Client: My target is an acyl carrier protein from Actinomycetes. What stands out about the serine in its Asp-Ser-Leu motif?

Consultant: In this family, that serine normally carries the phosphopantetheine arm. Every structure and binding outcome we discuss is a computed prediction, with no assay behind it.

Client: The target sequence is: MTIADIIKDILVTKLYVESSPDEIALDDHFHRDLGVDSLGFVELRYQVEEKFGISVSDDDFNPENFMSIGTLVAYIEKAQTAAVPAVK

My starting minibinder is: SLPLVAEGERITRRYEREKAPLEADFLRTAREIDPAVDLDNPRVMQAYFQWLVPLDKPARQFVAEMRNVAARMAAEAQ

The two are predicted to dock like this:
């Protein structure tokens, strides 16, 4: 499964976005196109940390990273190579 | 069941009470940027995420508590 596939699964199963995974595109904006609200963004942050083993700092929890599925994929790839492990 | 529904309502009211002052701060800031508070405006969206930072902890707590209520309701249905 790709990072994008995992994000789409989070959107459907944890955030209850009405679109099916097959209908969701990389350039869809979380808020504008998929209807993610404040609770949804907080849950998305948490799920990204858990699923990918990264820490999303307050500074990184921002619209540049969390605009669309594509921008979030790019952020996750970068965070995974930075060697900053998720602490549990 | 009525007790679990009531518990969910109490959890929701507490979350709304915690959210209200943070949301008021966001709206005040956002209106100075764009009176329509249009989240498609990148500057408004930046302020929105700054508001999400202090909302993170109460929102995570709310989601966790509501999932617990939902799980207990599902168990009652079996």
């Amino acid at each position: 499964m790709t990072i994008a596939d995992i994000i789409k699964d989070i959107l459907v199963t944890k955030l209850y976005v009405e679109s099916s995974p097959d209908e969701i595109a990389l350039d869809d904006h979380f808020h504008r196109d998929l209807g993610v609200d404040s609770l949804g963004f907080v849950e998305l942050r948490y799920q990204v940390e858990e699923k990918f083993g990264i820490s999303v700092s307050d500074d990184d929890f921002n619209p540049e990273n969390f605009m669309s599925i594509g921008t979030l994929v790019a952020y996750i790839e970068k965070a995974q190579t930075a060697a900053v492990p998720a602490v549990k | 069941s009525l007790p679990l529904v009531a518990e969910g309502e109490r959890i929701t009211r507490r979350y709304e009470r915690e959210k209200a002052p943070l949301e008021a701060d966001f709206l005040r800031t956002a209106r100075e940027i764009d009176p329509a508070v249009d989240l498609d405006n990148p500057r408004v969206m930046q302020a929105y995420f700054q508001w999400l930072v202090p909302l993170d902890k109460p929102a995570r707590q709310f989601v966790a508590e509501m999932r617990n209520v939902a799980a207990r309701m599902a168990a009652e249905a079996q």

Consultant: That serine is target Ser38. The binder's second helix lays Tyr48 and Leu52 against it and target Phe41, while binder Phe49 sits among the target's Phe41, Phe61, Asn62, Pro63 and Phe66. Further along, the helix meets the target's charged Glu43, Arg45 and Glu49.

Client: Take that as the template, our running best, and mutate only the binder. What does A6R/D56R do to complex formation?

Consultant: It is predicted to be favoured, so this variant becomes the template. Asp56 forms a salt bridge with target Arg45. Arg56 pairs with target Glu49 instead and lies against Val42 and Arg45, despite the like charge. Binder Arg60 gives up Glu49 and moves clear of Arg45. Position 6, in the first helix, has no lasting contact, so Arg56 is the likelier contributor.

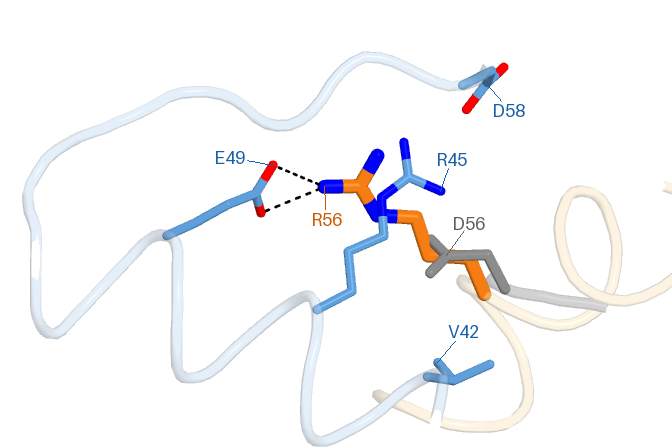
D56R beside target Val42, Arg45, Glu49 and Asp58, with the old side chain gray, the new one orange and the target blue. Throughout, dashed lines are the polar contacts of just the one model drawn; the text counts only contacts that most of the models share.

Client: Give me a call on M45N/F49M: keep, cut, or indifferent?

Consultant: Cut; predicted binding worsens sharply. In the template, Met45 touches target His31, Phe41 and Pro63, and Phe49 fills the neighbouring aromatic patch. The variant cannot be placed reliably. Losing both a nonpolar chain and a ring probably undermines this hydrophobic anchor.

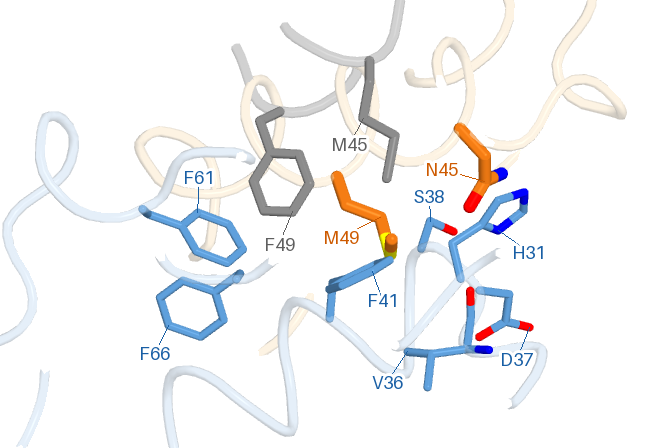
F49M and M45N laid onto the template's pose, near target His31, Phe41, Phe61 and Phe66.

Client: Is L39P/R56D worth pursuing?

Consultant: No, it is expected to bind far worse. Pro39, in the binder's loop, still meets target His31, though binder Met45 loses target Phe41. Asp56 regains the bridge to target Arg45 but surrenders Glu49 and Val42. That fits a preference for arginine here, although proline may also strain the loop.

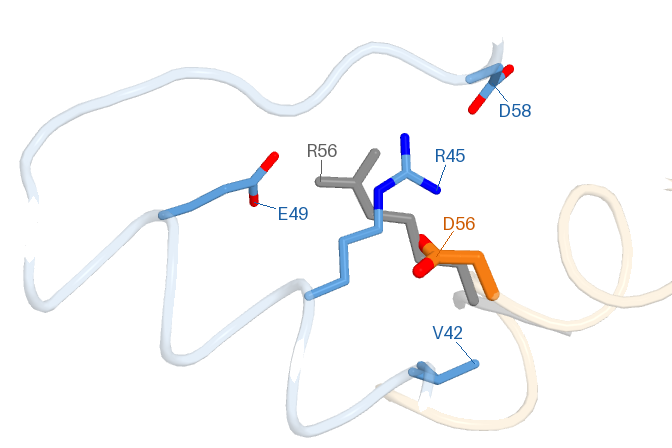
R56D with target Val42, Arg45, Glu49 and Asp58.

Client: Does M45F/R60Y bring stronger binding than the template?

Consultant: No, modelled binding weakens. Phe45 retains target His31 and Pro63 but misses Phe41. Tyr60 keeps target Tyr46 and adds Val42, yet cannot replace Arg60's salt bridge to Glu43. The missing charge pair may outweigh the extra packing.

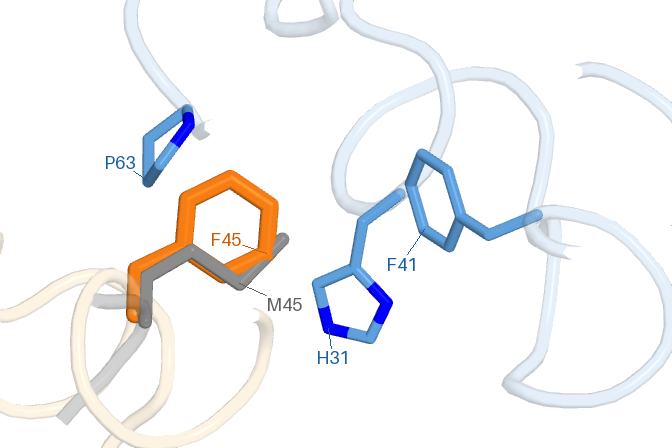
M45F with target His31, Phe41 and Pro63.

Client: How does E9Q/N68S affect complex formation?

Consultant: It is predicted to be essentially unaffected, and the template stands. Neither position, one in each helix, holds a contact before or after. Binder Arg56 slips off target Val42 and binder Arg67 leaves the like-charged target Lys14, with no evident net effect.

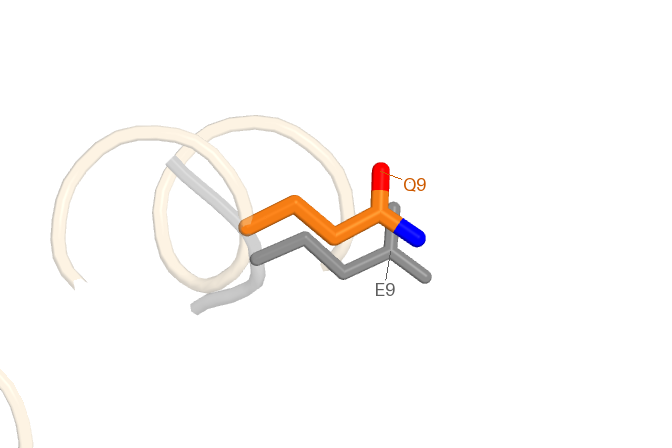
E9Q, with no target residue close enough to draw.

Client: Keep or cut E18Q/V63L?

Consultant: Indifferent; computed binding is about flat, so neither mutation carries forward. Position 18, in the first helix, stays away from the target. Val63 grazes target Leu39 and Glu43, and the longer leucine settles against both, while Arg56 and Arg67 shift as in the previous variant. More contact at this edge brings no apparent gain.

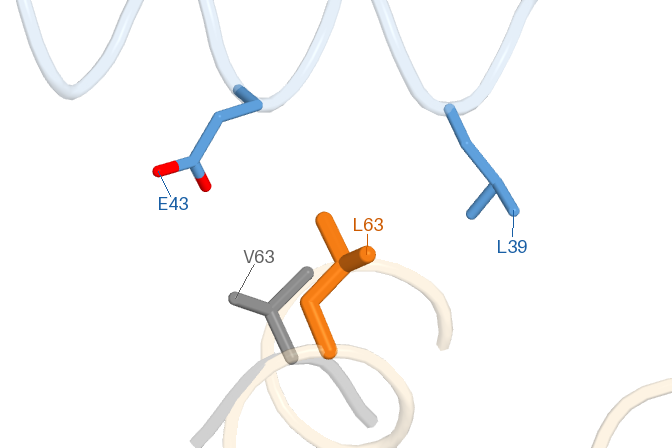
V63L with target Leu39 and Glu43.

Client: Should I pursue L55T/R60K?

Consultant: No, predicted binding is much worse. Leu55 brushes target Ser38 and Val42; threonine brushes only Val42. Lys60 preserves the charge but loses the bridge to target Glu43 and only skims Val42 and Tyr46. Arginine's reach and flat guanidinium group may matter, as may leucine's nonpolar bulk.

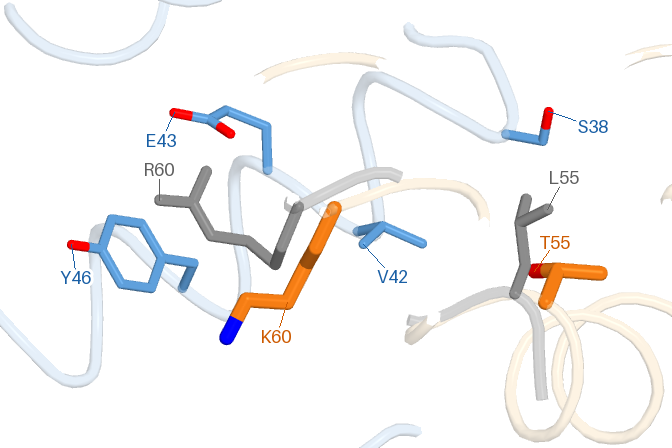
R60K and L55T with target Ser38, Val42, Glu43 and Tyr46.

Client: Is binding stronger with L55A/A59I?

Consultant: No, it is predicted to weaken greatly. Ala55 loses leucine's light touch on the target. Ala59 rests on target Val42, while isoleucine also reaches Ser38 and Leu39. A branched side chain may crowd that close approach, but shortening Leu55 is common to both this variant and the previous one.

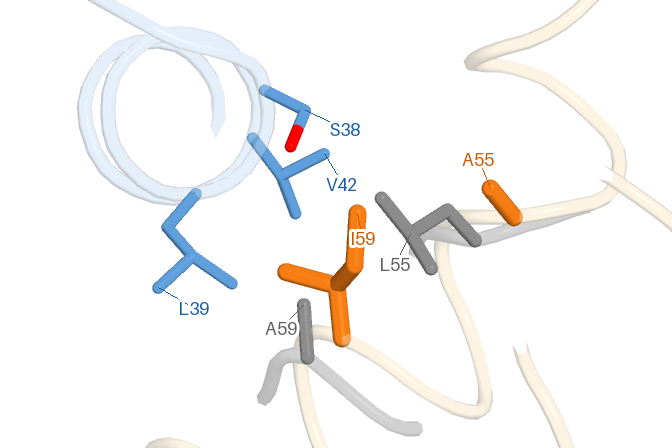
A59I and L55A with target Ser38, Leu39 and Val42.

Client: What do you predict for L39F/V53A?

Consultant: Complex formation is predicted to be disfavoured. Phe39 meets target His31 as leucine does, but Ala53 falls short of target Asp58, which valine touches. Binder Met45 and Arg56 also lose target Phe41 and Val42, respectively. Thinner packing along the helix is a plausible cause.

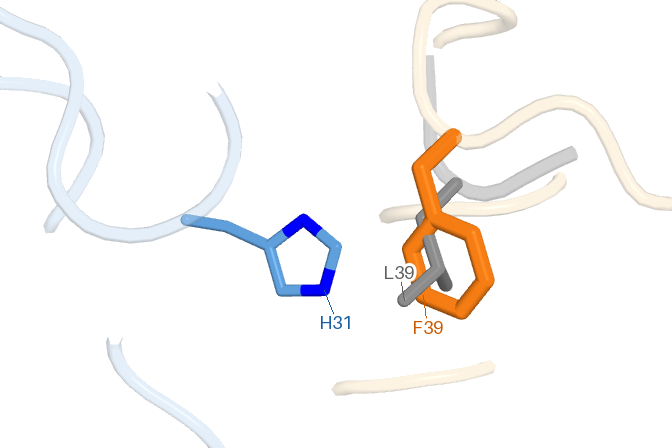
L39F beside target His31.

Client: Your call on Y48Q/R56E?

Consultant: Cut; modelled binding falls steeply. Tyr48 covers target Ser38 and Phe41 and hydrogen-bonds to the Ser38 backbone; glutamine loses the bond and hardly reaches either. Glu56 pairs with target Arg45 but faces the acidic Glu49 and Asp58. Lost anchoring and charge repulsion could both contribute.

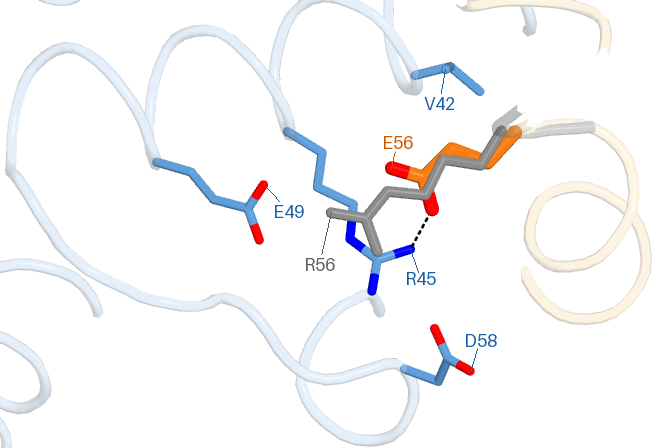
R56E with target Val42, Arg45, Glu49 and Asp58.

Client: Is L4N/W51F worth following up?

Consultant: Yes, it is expected to bind better and becomes the template. Trp51 has no persistent contact in the outgoing template, whereas Phe51 rests on target Ser38, and binder Leu55 joins it. The smaller ring may let the helix seat more snugly. Position 4 stays off the interface, though its effect is not tested separately.

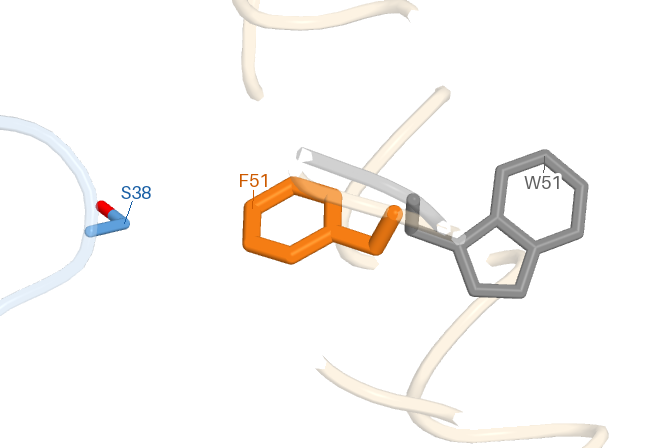
W51F beside target Ser38.

Client: Does F49V/L52Y strengthen binding?

Consultant: No, predicted binding is far weaker, with no dependable bound arrangement. Phe49 spans the target's aromatic patch, and Leu52 fits against target Ser38, Phe41 and Phe61. Valine probably leaves a hollow, while tyrosine may be too large for leucine's space.

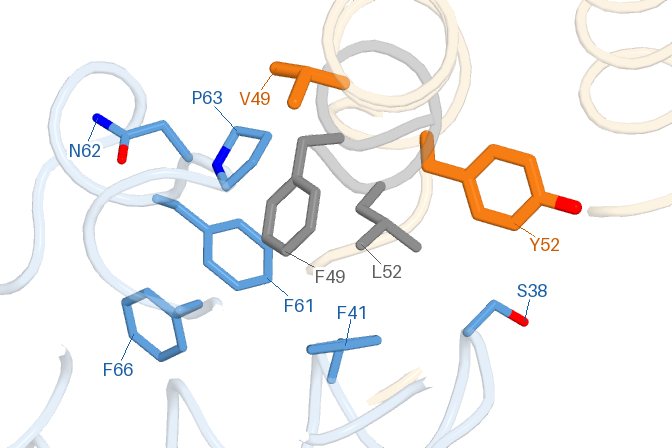
F49V and L52Y laid onto the template's pose, near target Ser38, Phe41, Phe61 and Phe66.

Client: What happens to complex formation with L39V/F62M?

Consultant: It is predicted to be disfavoured. Val39 keeps target His31 and adds Arg32, which also gains a salt bridge from binder Asp40. However, Met62 scarcely reaches target Leu39, where Phe62 sits firmly, and binder Met45 loses target Phe41. The ring's cover may be worth more than the gains at the loop.

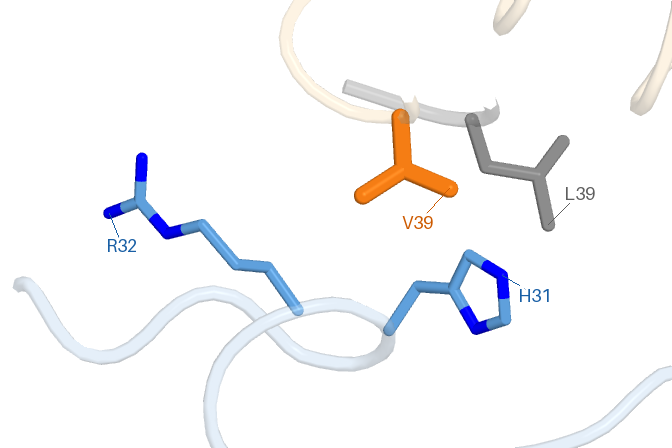
L39V with target His31 and Arg32.

Client: Keep, cut, or indifferent on Y48L/L52A?

Consultant: Cut; computed binding worsens greatly. Leu48 loses the hydrogen bond and target Phe41, merely grazing Ser38. Ala52 retains only target Phe61, and binder Leu55 leaves Ser38 too. Shrinking both side chains seems to dismantle the enclosure around that serine.

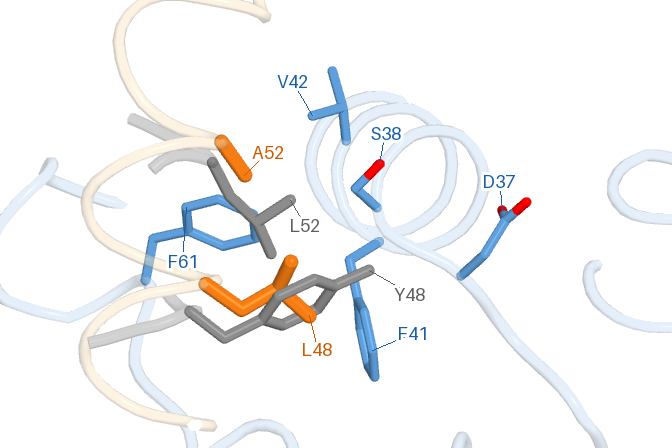
L52A and Y48L with target Ser38, Phe41 and Phe61.

Client: Does L39Y/P54K merit pursuing?

Consultant: Yes, it is predicted to bind better and becomes the template. Tyr39 meets target His31 just as leucine does, position 54 makes no lasting contact either way, and binder Met45 loses target Phe41. The contacts don't explain the gain. Removing a proline could steady the second helix, but neither mutation is tested alone.

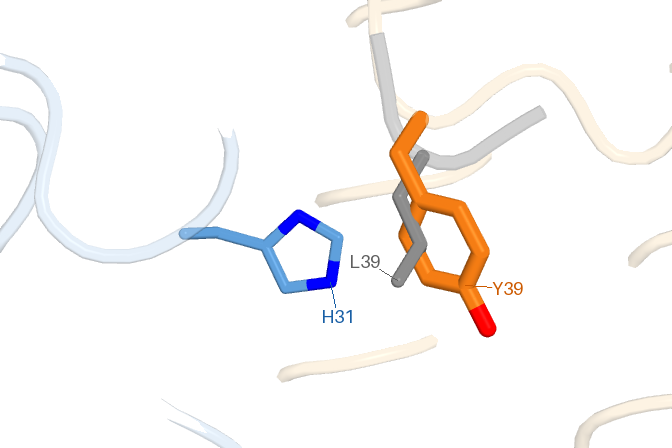
L39Y beside target His31.

Client: Does Y39S/Y48T give stronger binding?

Consultant: No, modelled binding weakens. Ser39 only brushes target His31. Thr48 loses tyrosine's hydrogen bond and its hold on target His31, Ser38 and Phe41. Binder Phe51 and Leu55 also leave Ser38, suggesting that the small replacements loosen the whole cluster.

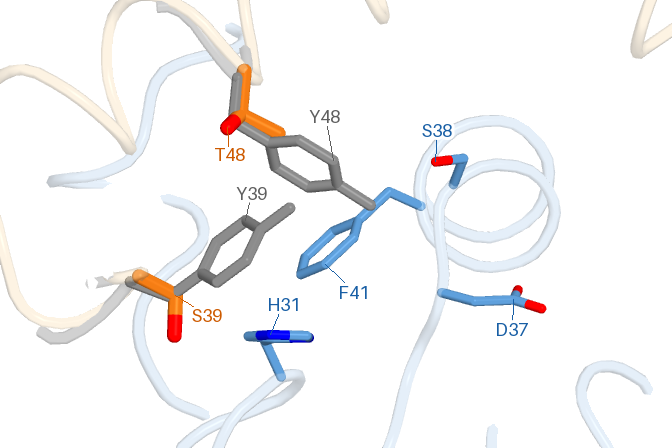
Y48T and Y39S with target His31, Ser38 and Phe41.

Client: And complex formation with F49Y/F51I?

Consultant: It is predicted to be strongly disfavoured. Tyr49 keeps phenylalanine's partners and adds a hydrogen bond to the backbone of target Phe66, while Ile51 loses target Ser38. Burying a hydroxyl may cost more than the bond repays, or the ring at 51 may be the important loss.

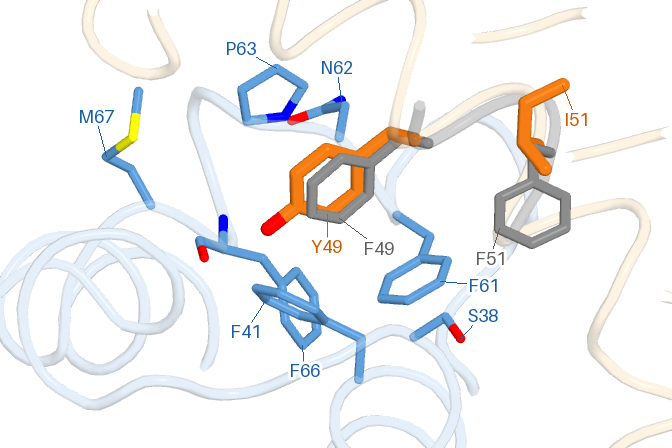
F49Y and F51I with target Ser38, Phe41, Phe61, Pro63 and Phe66.

Client: Which design comes out best overall?

Consultant: The template carrying L4N/A6R/L39Y/W51F/P54K/D56R. It is predicted to bind far better than the start, with a confidently modelled interface.

Its sequence is: SLPNVREGERITRRYEREKAPLEADFLRTAREIDPAVDYDNPRVMQAYFQFLVKLRKPARQFVAEMRNVAARMAAEAQ

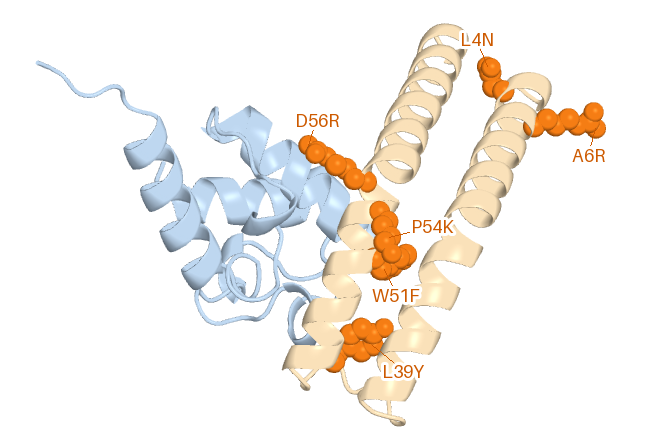
The final complex, with the target pale blue, the binder pale orange and side chains that differ from the start as orange spheres.

Client: So what does this target want from a binder?

Consultant: The predictions favor a snug, largely nonpolar helix face, though paired mutations leave individual roles inferred. Binder Phe49 fills the patch around target Phe41, Phe61 and Phe66. Tyr48 supplies a ring and a backbone hydrogen bond at target Ser38, enclosed further by Phe51, Leu52 and Leu55. Binder Arg56 and Arg60 provide long, positive side chains for target Glu49 and Glu43, respectively.

Around these, the favored binder has Tyr39 on target His31, Met45 on Pro63, Val53 on Asp58, a small Ala59 on Val42 and Phe62 on Leu39, with no proline at 54. The predictions argue against acids at 56, replacing Phe49 or Arg60, resizing Leu52, and shrinking 48 or 55. An added contact or hydrogen bond does not by itself promise better predicted binding.